# Nanobody design review: a PepSY-like target from Flavobacteriaceae

The starting design was a 112-residue nanobody (VHH) set against strands and loops of a beta-lactamase-inhibitor-like, PepSY-like protein from Flavobacteriaceae, possibly one domain of the full protein.

Target sequence: MTSEAIHTEIIDRKTVDDIEIIQENPDNYPKGKSNIYAKNSEGKIVWYAELPLTGDIYPNPIQWNKSLNAKAKNWDEFYVDNQDTFTVSSWHSYTVSISYETGKIIQSEFTK

Starting nanobody: EVQLVESGGGLVQAGGSLRLSCVASGISIKDHSLAWYRQPPGNERDWVATISDDETYYADSVKGRFTVSRDNAKNTLYLQMNSLEPEDTATYYCWDSYYGIWGQGTLVTVSS

Co-folded model of the target and the binder:
């Protein structure tokens, strides 16, 4: 069974345990709504990914199974493997790590 | 050194075709989500196509004209662009989801 888009084209998706994480194209996406969300095995939305700012959106592609490295000393260490999170950058230049379980931002850095 | 290098751009007449390549070095792209984005002159970077676990996704503006594919043995991502239009003029970038890196871009100019 293929998950259907809500508003715009699906850019990417991944199943983690029993949930499916979906990113939709930000172009023409409803203002004020997050374009990354999760559905359970019944097809019901369990969360929308938290936005770092009101009116923000996620146009950049997702790095699956990654989080920001709070101990990074250089570019080579900026991301670390994390099976519980994904990392993505917003329109307003925040790079955020988001929990698969909750859809909440657990780390955020302003990046250009 | 880890990098993605795009090539195959150039000047082409409307209705023509081009095939872009994105060669990865210092990394393997096997089993990664990979994408093509493009940046038209004076505009922001827009999503074009994604290949993830042999599923492909396309922006509505390129469906039926562009085909994304990969060759894991050559560590290369491809974008076949057919029936090119002047609105396809942009710098095209490839992206790897695991490493979170972009290529340097290859310019495609489509003339009337």
């Amino acid at each position: 069974m293929t998950s259907e888009a809500i508003h715009t084209e699906i850019i990417d998706r991944k199943t983690v345990d029993d949930i499916e994480i979906i990113q939709e194209n930000p172009d023409n996406y409803p203002k004020g709504k997050s374009n990354i969300y999760a559905k359970n095995s019944e097809g019901k939305i369990v969360w929308y990914a938290e936005l770092p700012l009101t009116g923000d959106i996620y146009p950049n592609p997702i790095q699956w199974n990654k989080s920001l490295n709070a101990k990074a000393k250089n570019w080579d260490e900026f991301y670390v493997d994390n099976q519980d999170t994904f990392t993505v950058s917003s329109w307003h230049s925040y790079t955020v790590s988001i929990s698969y379980e909750t859809g909440k931002i657990i780390q955020s850095e302003f990046t250009k | 050194e880890v990098q993605l290098v795009e090539s195959g751009g150039g000047l082409v007449q409307a209705g023509g075709s081009l095939r872009l390549s994105c060669v990865a070095s210092g990394i393997s792209i096997k089993d990664h989500s990979l994408a093509w984005y493009r940046q038209p002159p004076g505009n922001e970077r827009d999503w074009v196509a994604t290949i993830s676990d042999d599923e492909t996704y396309y922006a509505d503006s390129v469906k039926g004209r562009f085909t994304v594919s990969r060759d894991n043995a050559k560590n290369t991502l491809y974008l076949q662009m057919n029936s090119l239009e002047p609105e396809d003029t942009a710098t095209y970038y490839c992206w790897d989801s695991y490493y979170g890196i972009w290529g340097q871009g290859t310019l495609v100019t489509v003339s009337s």

All structures and effects were obtained by computation, and none by experiment. Residues are numbered sequentially along each chain, without an antibody scheme.

The binder covered two main patches. Along target Glu9 to Arg13, its Ser33 and Ser52 hydrogen-bonded to target Asp12 and its Thr50 to the backbone of target Ile11, while binder Trp47 and Tyr57 supplied packing. At the second patch, binder Tyr37, Trp95 and Trp102 gathered around target Pro61, and binder Tyr98 lay against target Lys66. Each variant was compared with its parent, the best design up to that point.

1. W95F, in CDR3, likely disfavored complex formation. Binder Trp95 had rested against target Pro61 and Gln63, and with phenylalanine the binder could not be placed reliably. The smaller ring offered less surface and no polar group, which may have suited this spot poorly. The starting design remained the parent.

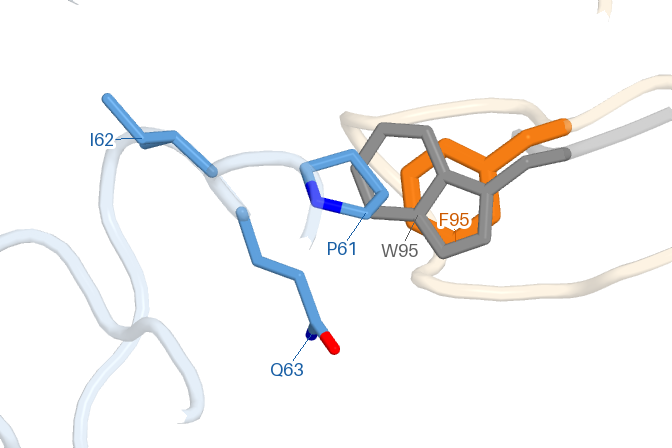
W95F beside target Pro61, Ile62 and Gln63, with the old side chain in gray, the new one in orange and target residues in blue. Only one of the repeated predictions is pictured each time, with dashes for its possible hydrogen bonds; the text goes by what most predictions agree on, which may be fewer bonds.

2. With S97T and G100A in CDR3, the binder appeared to underperform the parent by a wide margin. Binder Ser97 had grazed target Ile62, Gln63 and Trp64, and binder Gly100 had grazed Gln63. The variant had no dependable binding mode. Each swap added a methyl group, so crowding was plausible, but neither could be singled out.

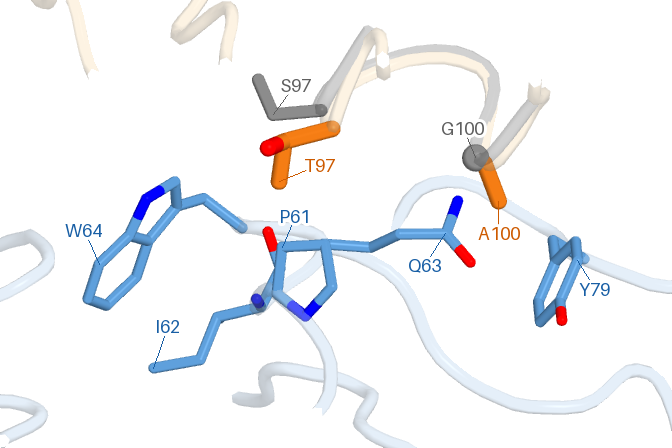
S97T and G100A laid onto the parent's pose, near target Ile62, Gln63 and Trp64.

3. Y58A in CDR2 and W95Y in CDR3 presumably made the binder superior to the parent. Binder Tyr95 kept the contact with target Pro61 and traded packing against Gln63 for a hydrogen bond to the Ile62 backbone. Binder position 58 only skimmed target Glu9, before and after. Elsewhere, binder Ser97 gained hydrogen bonds to target Trp64, while binder Ser52 lost its bond to target Asp12. Both swaps were carried forward, their separate contributions unknown.

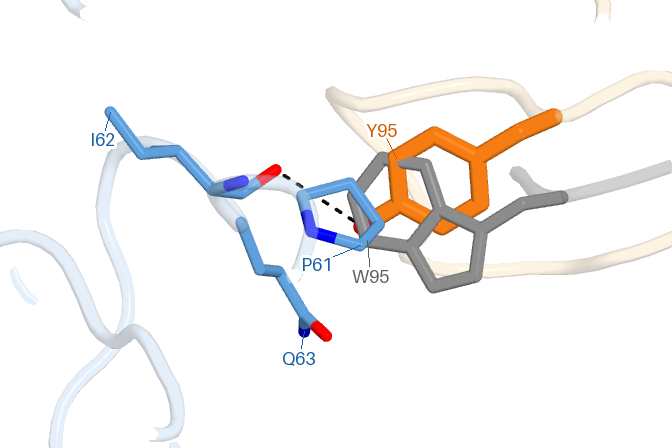
W95Y beside target Pro61, Ile62 and Gln63.

4. The variant carrying S97K was predicted to bind far less well than the parent. Binder Ser97 had hydrogen-bonded to target Trp64, including backbone to backbone, and with lysine no credible complex emerged. A long, charged side chain probably did not fit where the two chains ran so close.

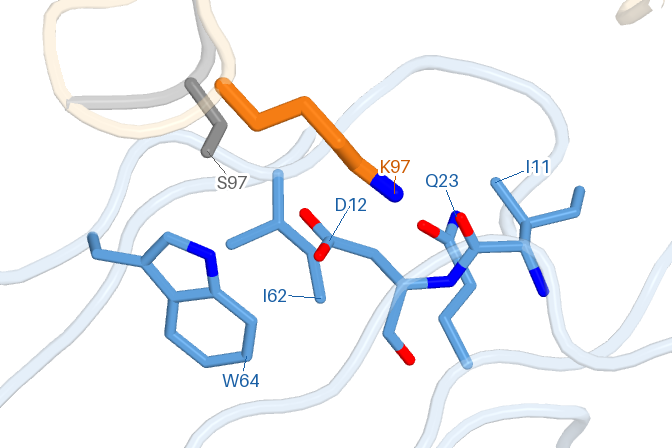
S97K laid onto the parent's pose, near target Asp12, Ile62 and Trp64.

5. Y57W in CDR2 with Y98H in CDR3: probably a worse binder. Binder Trp57 kept tyrosine's packing against target Ile10 and Arg13, adding contact with Ile11 and a hydrogen bond to the Ile10 backbone. Binder His98, like the tyrosine before it, made only glancing contacts. Binder Glu55 gained a salt bridge to target Arg13, while binder Ser97 lost a hydrogen bond to target Trp64. The contacts did not clearly explain the decline, and both swaps were dropped.

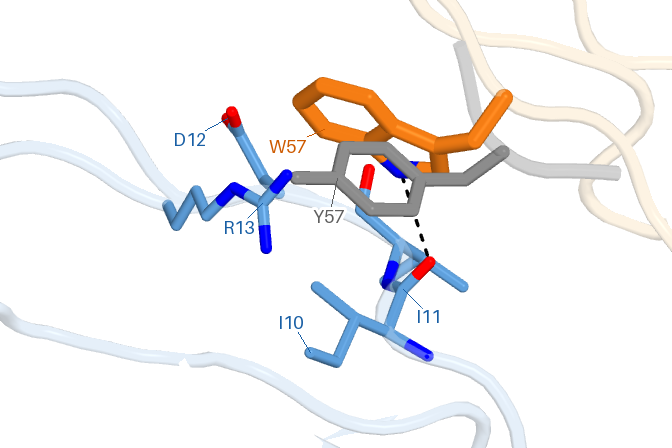
Y57W beside target Ile10, Ile11, Asp12 and Arg13.

6. G100R likely disfavored complex formation strongly. Binder Gly100 had only brushed target Gln63, yet the arginine variant could not be positioned with confidence. Glycine may have provided clearance or a backbone shape that CDR3 needed, a reading that also fitted variant 2.

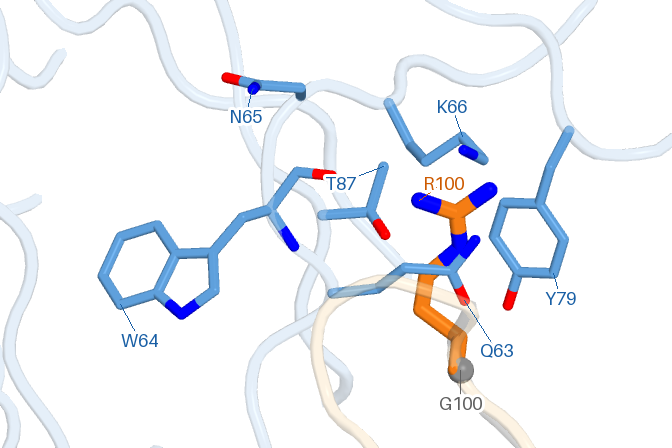
G100R laid onto the parent's pose, near target Gln63, Trp64, Asn65 and Lys66.

7. With D53S and E55S in CDR2, the binder appeared to fall far short of the parent. Binder Asp53 had formed a salt bridge with target Arg13, while binder Glu55 had just reached target Thr2. No reliable placement was found for the variant. Removing both negative charges near the arginine was a plausible cause, though the two swaps were not separated.

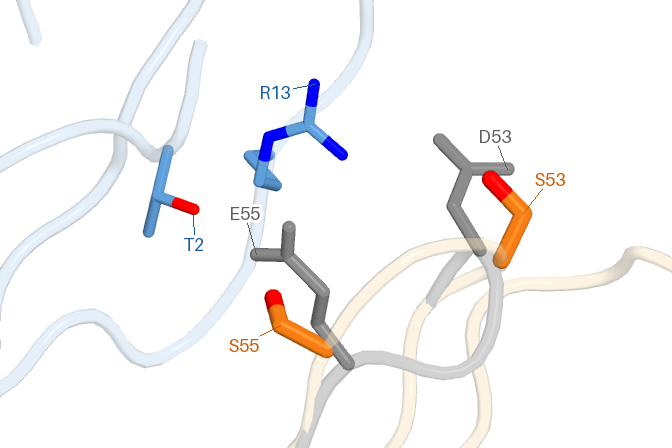
D53S and E55S laid onto the parent's pose, near target Thr2 and Arg13.

8. S33G, in CDR1, presumably made the binder much inferior to the parent. Binder Ser33 had hydrogen-bonded to target Asp12, and the glycine variant's position was uncertain. Glycine had no hydroxyl to offer the carboxylate and may also have loosened the backbone. Serine stayed.

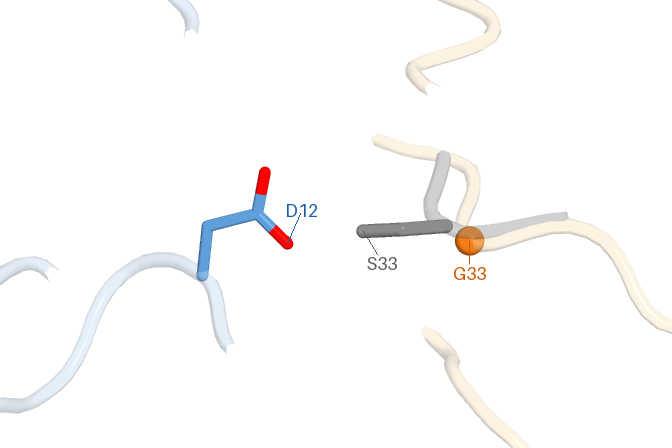
S33G beside target Asp12.

9. The variant carrying Y95N was predicted to roughly match the parent. Binder Asn95 still lay against target Pro61 but lacked tyrosine's bond to the Ile62 backbone. Other contacts shifted: binder Ser97 lost its backbone bond to target Trp64, while binder Tyr37 and Ser52 gained bonds to the target's Pro59 backbone and Asp12, respectively. These may have balanced out, so a ring at position 95 seemed dispensable. The parent kept Tyr95.

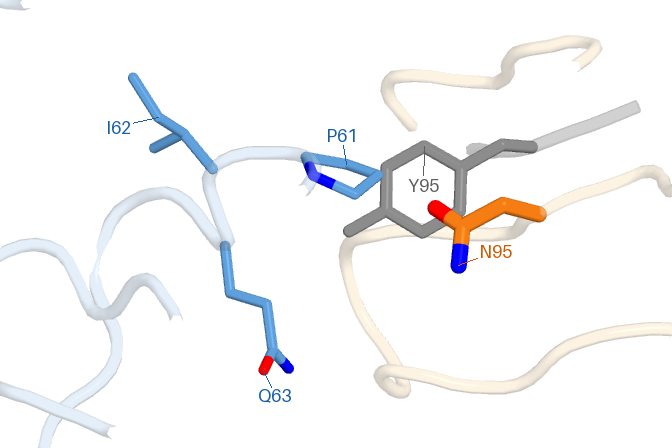
Y95N beside target Pro61, Ile62 and Gln63.

10. T50S, in CDR2: probably a better binder. Binder Ser50 preserved the hydrogen bond to the backbone of target Ile11 but gave up threonine's packing against that residue, and binder Tyr57 lost its packing against target Arg13. These losses did not explain the gain, though the hydroxyl may have sat more comfortably without its neighboring methyl. This variant became the parent.

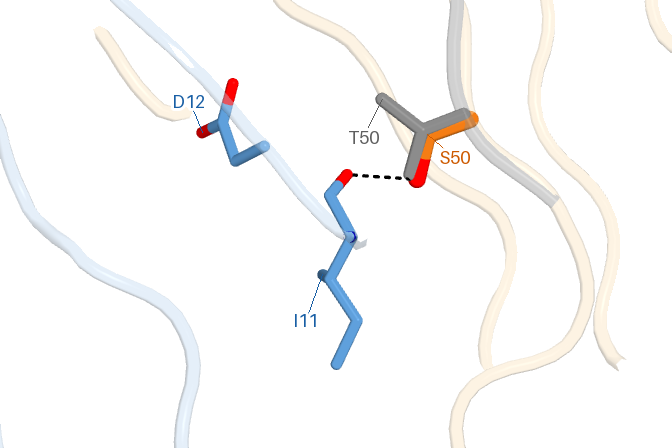
T50S beside target Ile11 and Asp12.

11. E55W together with Y95W likely disfavored complex formation heavily. In this parent, binder Glu55 held the salt bridge to target Arg13, and binder Tyr95 met target Pro61 and bonded to the Ile62 backbone. The swaps removed both the charge and the hydroxyl, and no trustworthy complex resulted. Trp95 had been workable in the starting design, which cast suspicion on position 55 without isolating it.

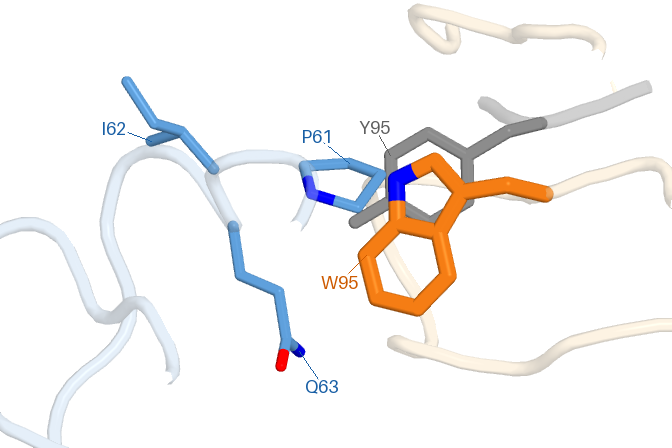
Y95W beside target Pro61, Ile62 and Gln63.

12. With E55G alone, the binder appeared to underperform the parent severely. The swap removed the carboxylate that had paired with target Arg13, and the binding mode became uncertain. Binder Glu55 thus seemed important in its own right, although glycine's flexibility could have added to the cost of the lost charge.

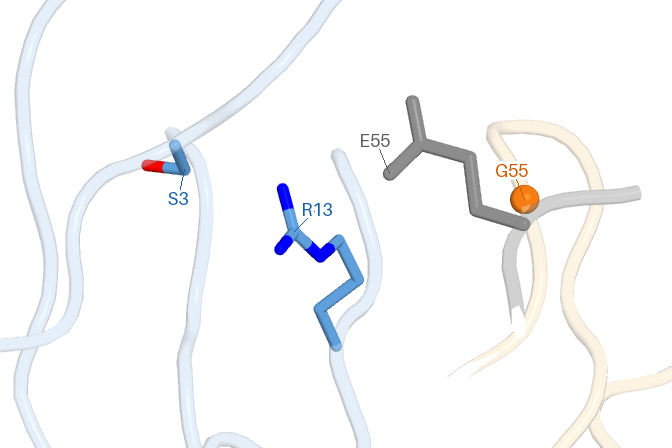
E55G beside target Ser3 and Arg13.

13. D53E presumably made the binder superior to the parent. Binder Asp53 had by then only fringed target Arg13. Glu53 formed a salt bridge with it, lay against target Lys14 and made hydrogen bonds to target Thr15, including its backbone. Binder Ser52 switched its bond from the target's Arg13 backbone to Asp12. One extra methylene apparently gave the same charge the reach it needed, and the swap was kept.

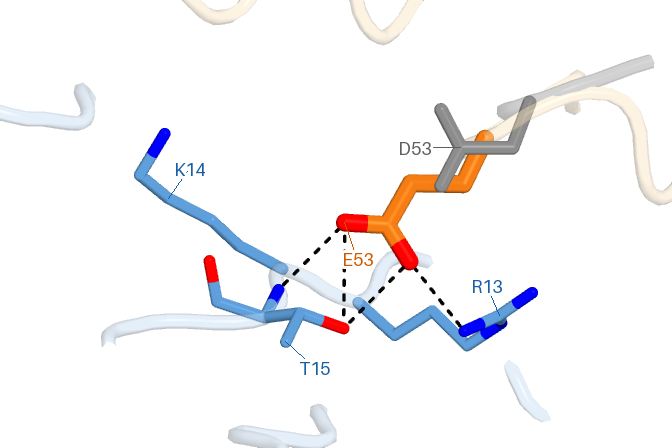
D53E beside target Arg13, Lys14 and Thr15.

14. The variant carrying D31G, in CDR1, was predicted to bind far more poorly than the parent. Neither residue made a lasting contact with the target, and binder Ser52 regained its bond to the target's Arg13 backbone. The contacts therefore left the drop unexplained; an effect on the loop's shape was one possibility.

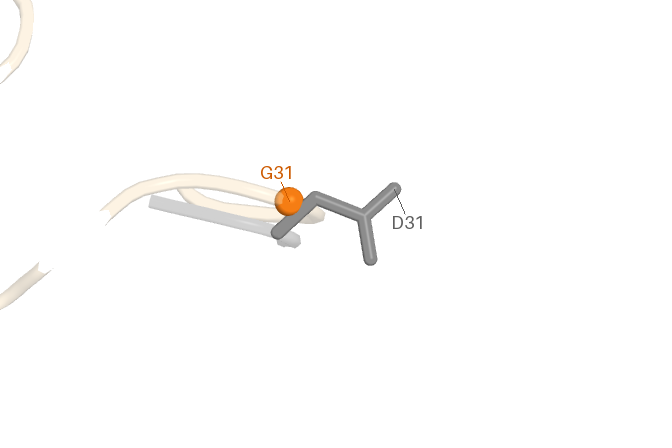
D31G, with no target residue close enough to be drawn.

15. S28T, in CDR1: probably a neutral change. Neither serine nor threonine engaged the target steadily, so the added methyl presumably had little to help or disturb. The parent kept Ser28.

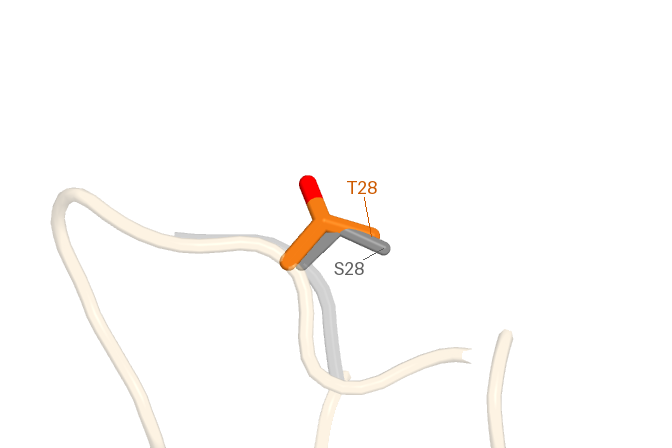
S28T, with no target residue near enough to appear.

16. Y99G, in CDR3, likely favored complex formation. Both residues made only marginal contact with target Gln63, while binder Glu53 gained packing against target Thr15. The local contacts offered no explanation, though shedding a little-used ring may have let the loop settle. The swap was kept.

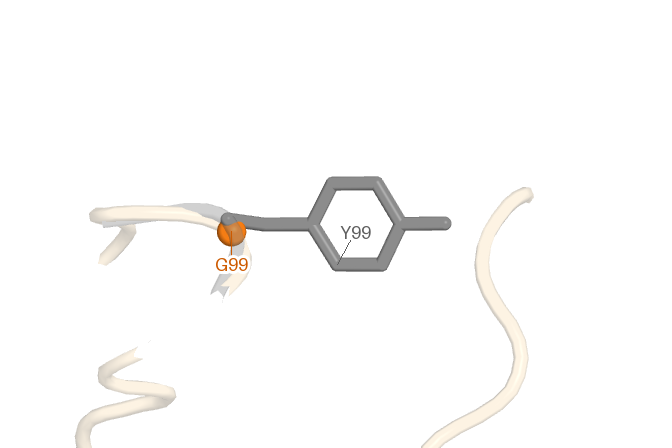
Y99G, with no target residue close enough to be shown.

Variant 16 was the best design overall, combining T50S, D53E, Y58A, W95Y and Y99G. It was predicted to bind far better than the starting design, and its interface was modelled with confidence.

Final nanobody: EVQLVESGGGLVQAGGSLRLSCVASGISIKDHSLAWYRQPPGNERDWVASISEDETYAADSVKGRFTVSRDNAKNTLYLQMNSLEPEDTATYYCYDSYGGIWGQGTLVTVSS

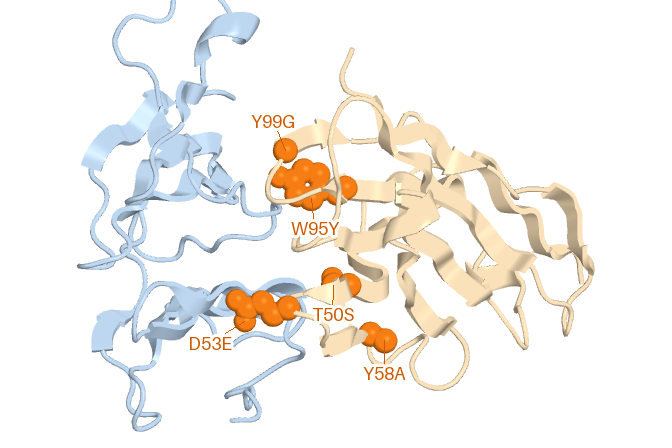
The whole final complex, with the target in pale blue, the binder in pale orange and side chains that differ from the start as orange spheres.

Along target Glu9 to Thr15, the predictions favored small hydroxyl groups and acids with enough reach. Binder Ser33 and Ser52 served target Asp12, and serine was preferred to threonine at binder position 50 beside the target's Ile11 backbone. Glutamate suited binder positions 53 and 55 near target Arg13, with Glu53 holding the salt bridge in the final model. Binder Trp47 and Tyr57 provided aromatic cover for target Ile10, although neither was varied alone.

Around target Pro61 to Trp64, the favored design surrounded the proline with binder Tyr95 and the untested framework residues Tyr37 and Trp102. Asparagine did about as well as tyrosine at binder position 95, whereas phenylalanine did worse than the original tryptophan. The predictions also favored small CDR3 residues, namely Ser97, Gly99 and Gly100, around binder Tyr98, which met target Lys14 and Trp64. They argued against long, positively charged side chains at binder positions 97 and 100, against removing the acids at 53 and 55, and against glycine in place of binder Ser33 or Asp31, even though Asp31 had no steady partner on the target.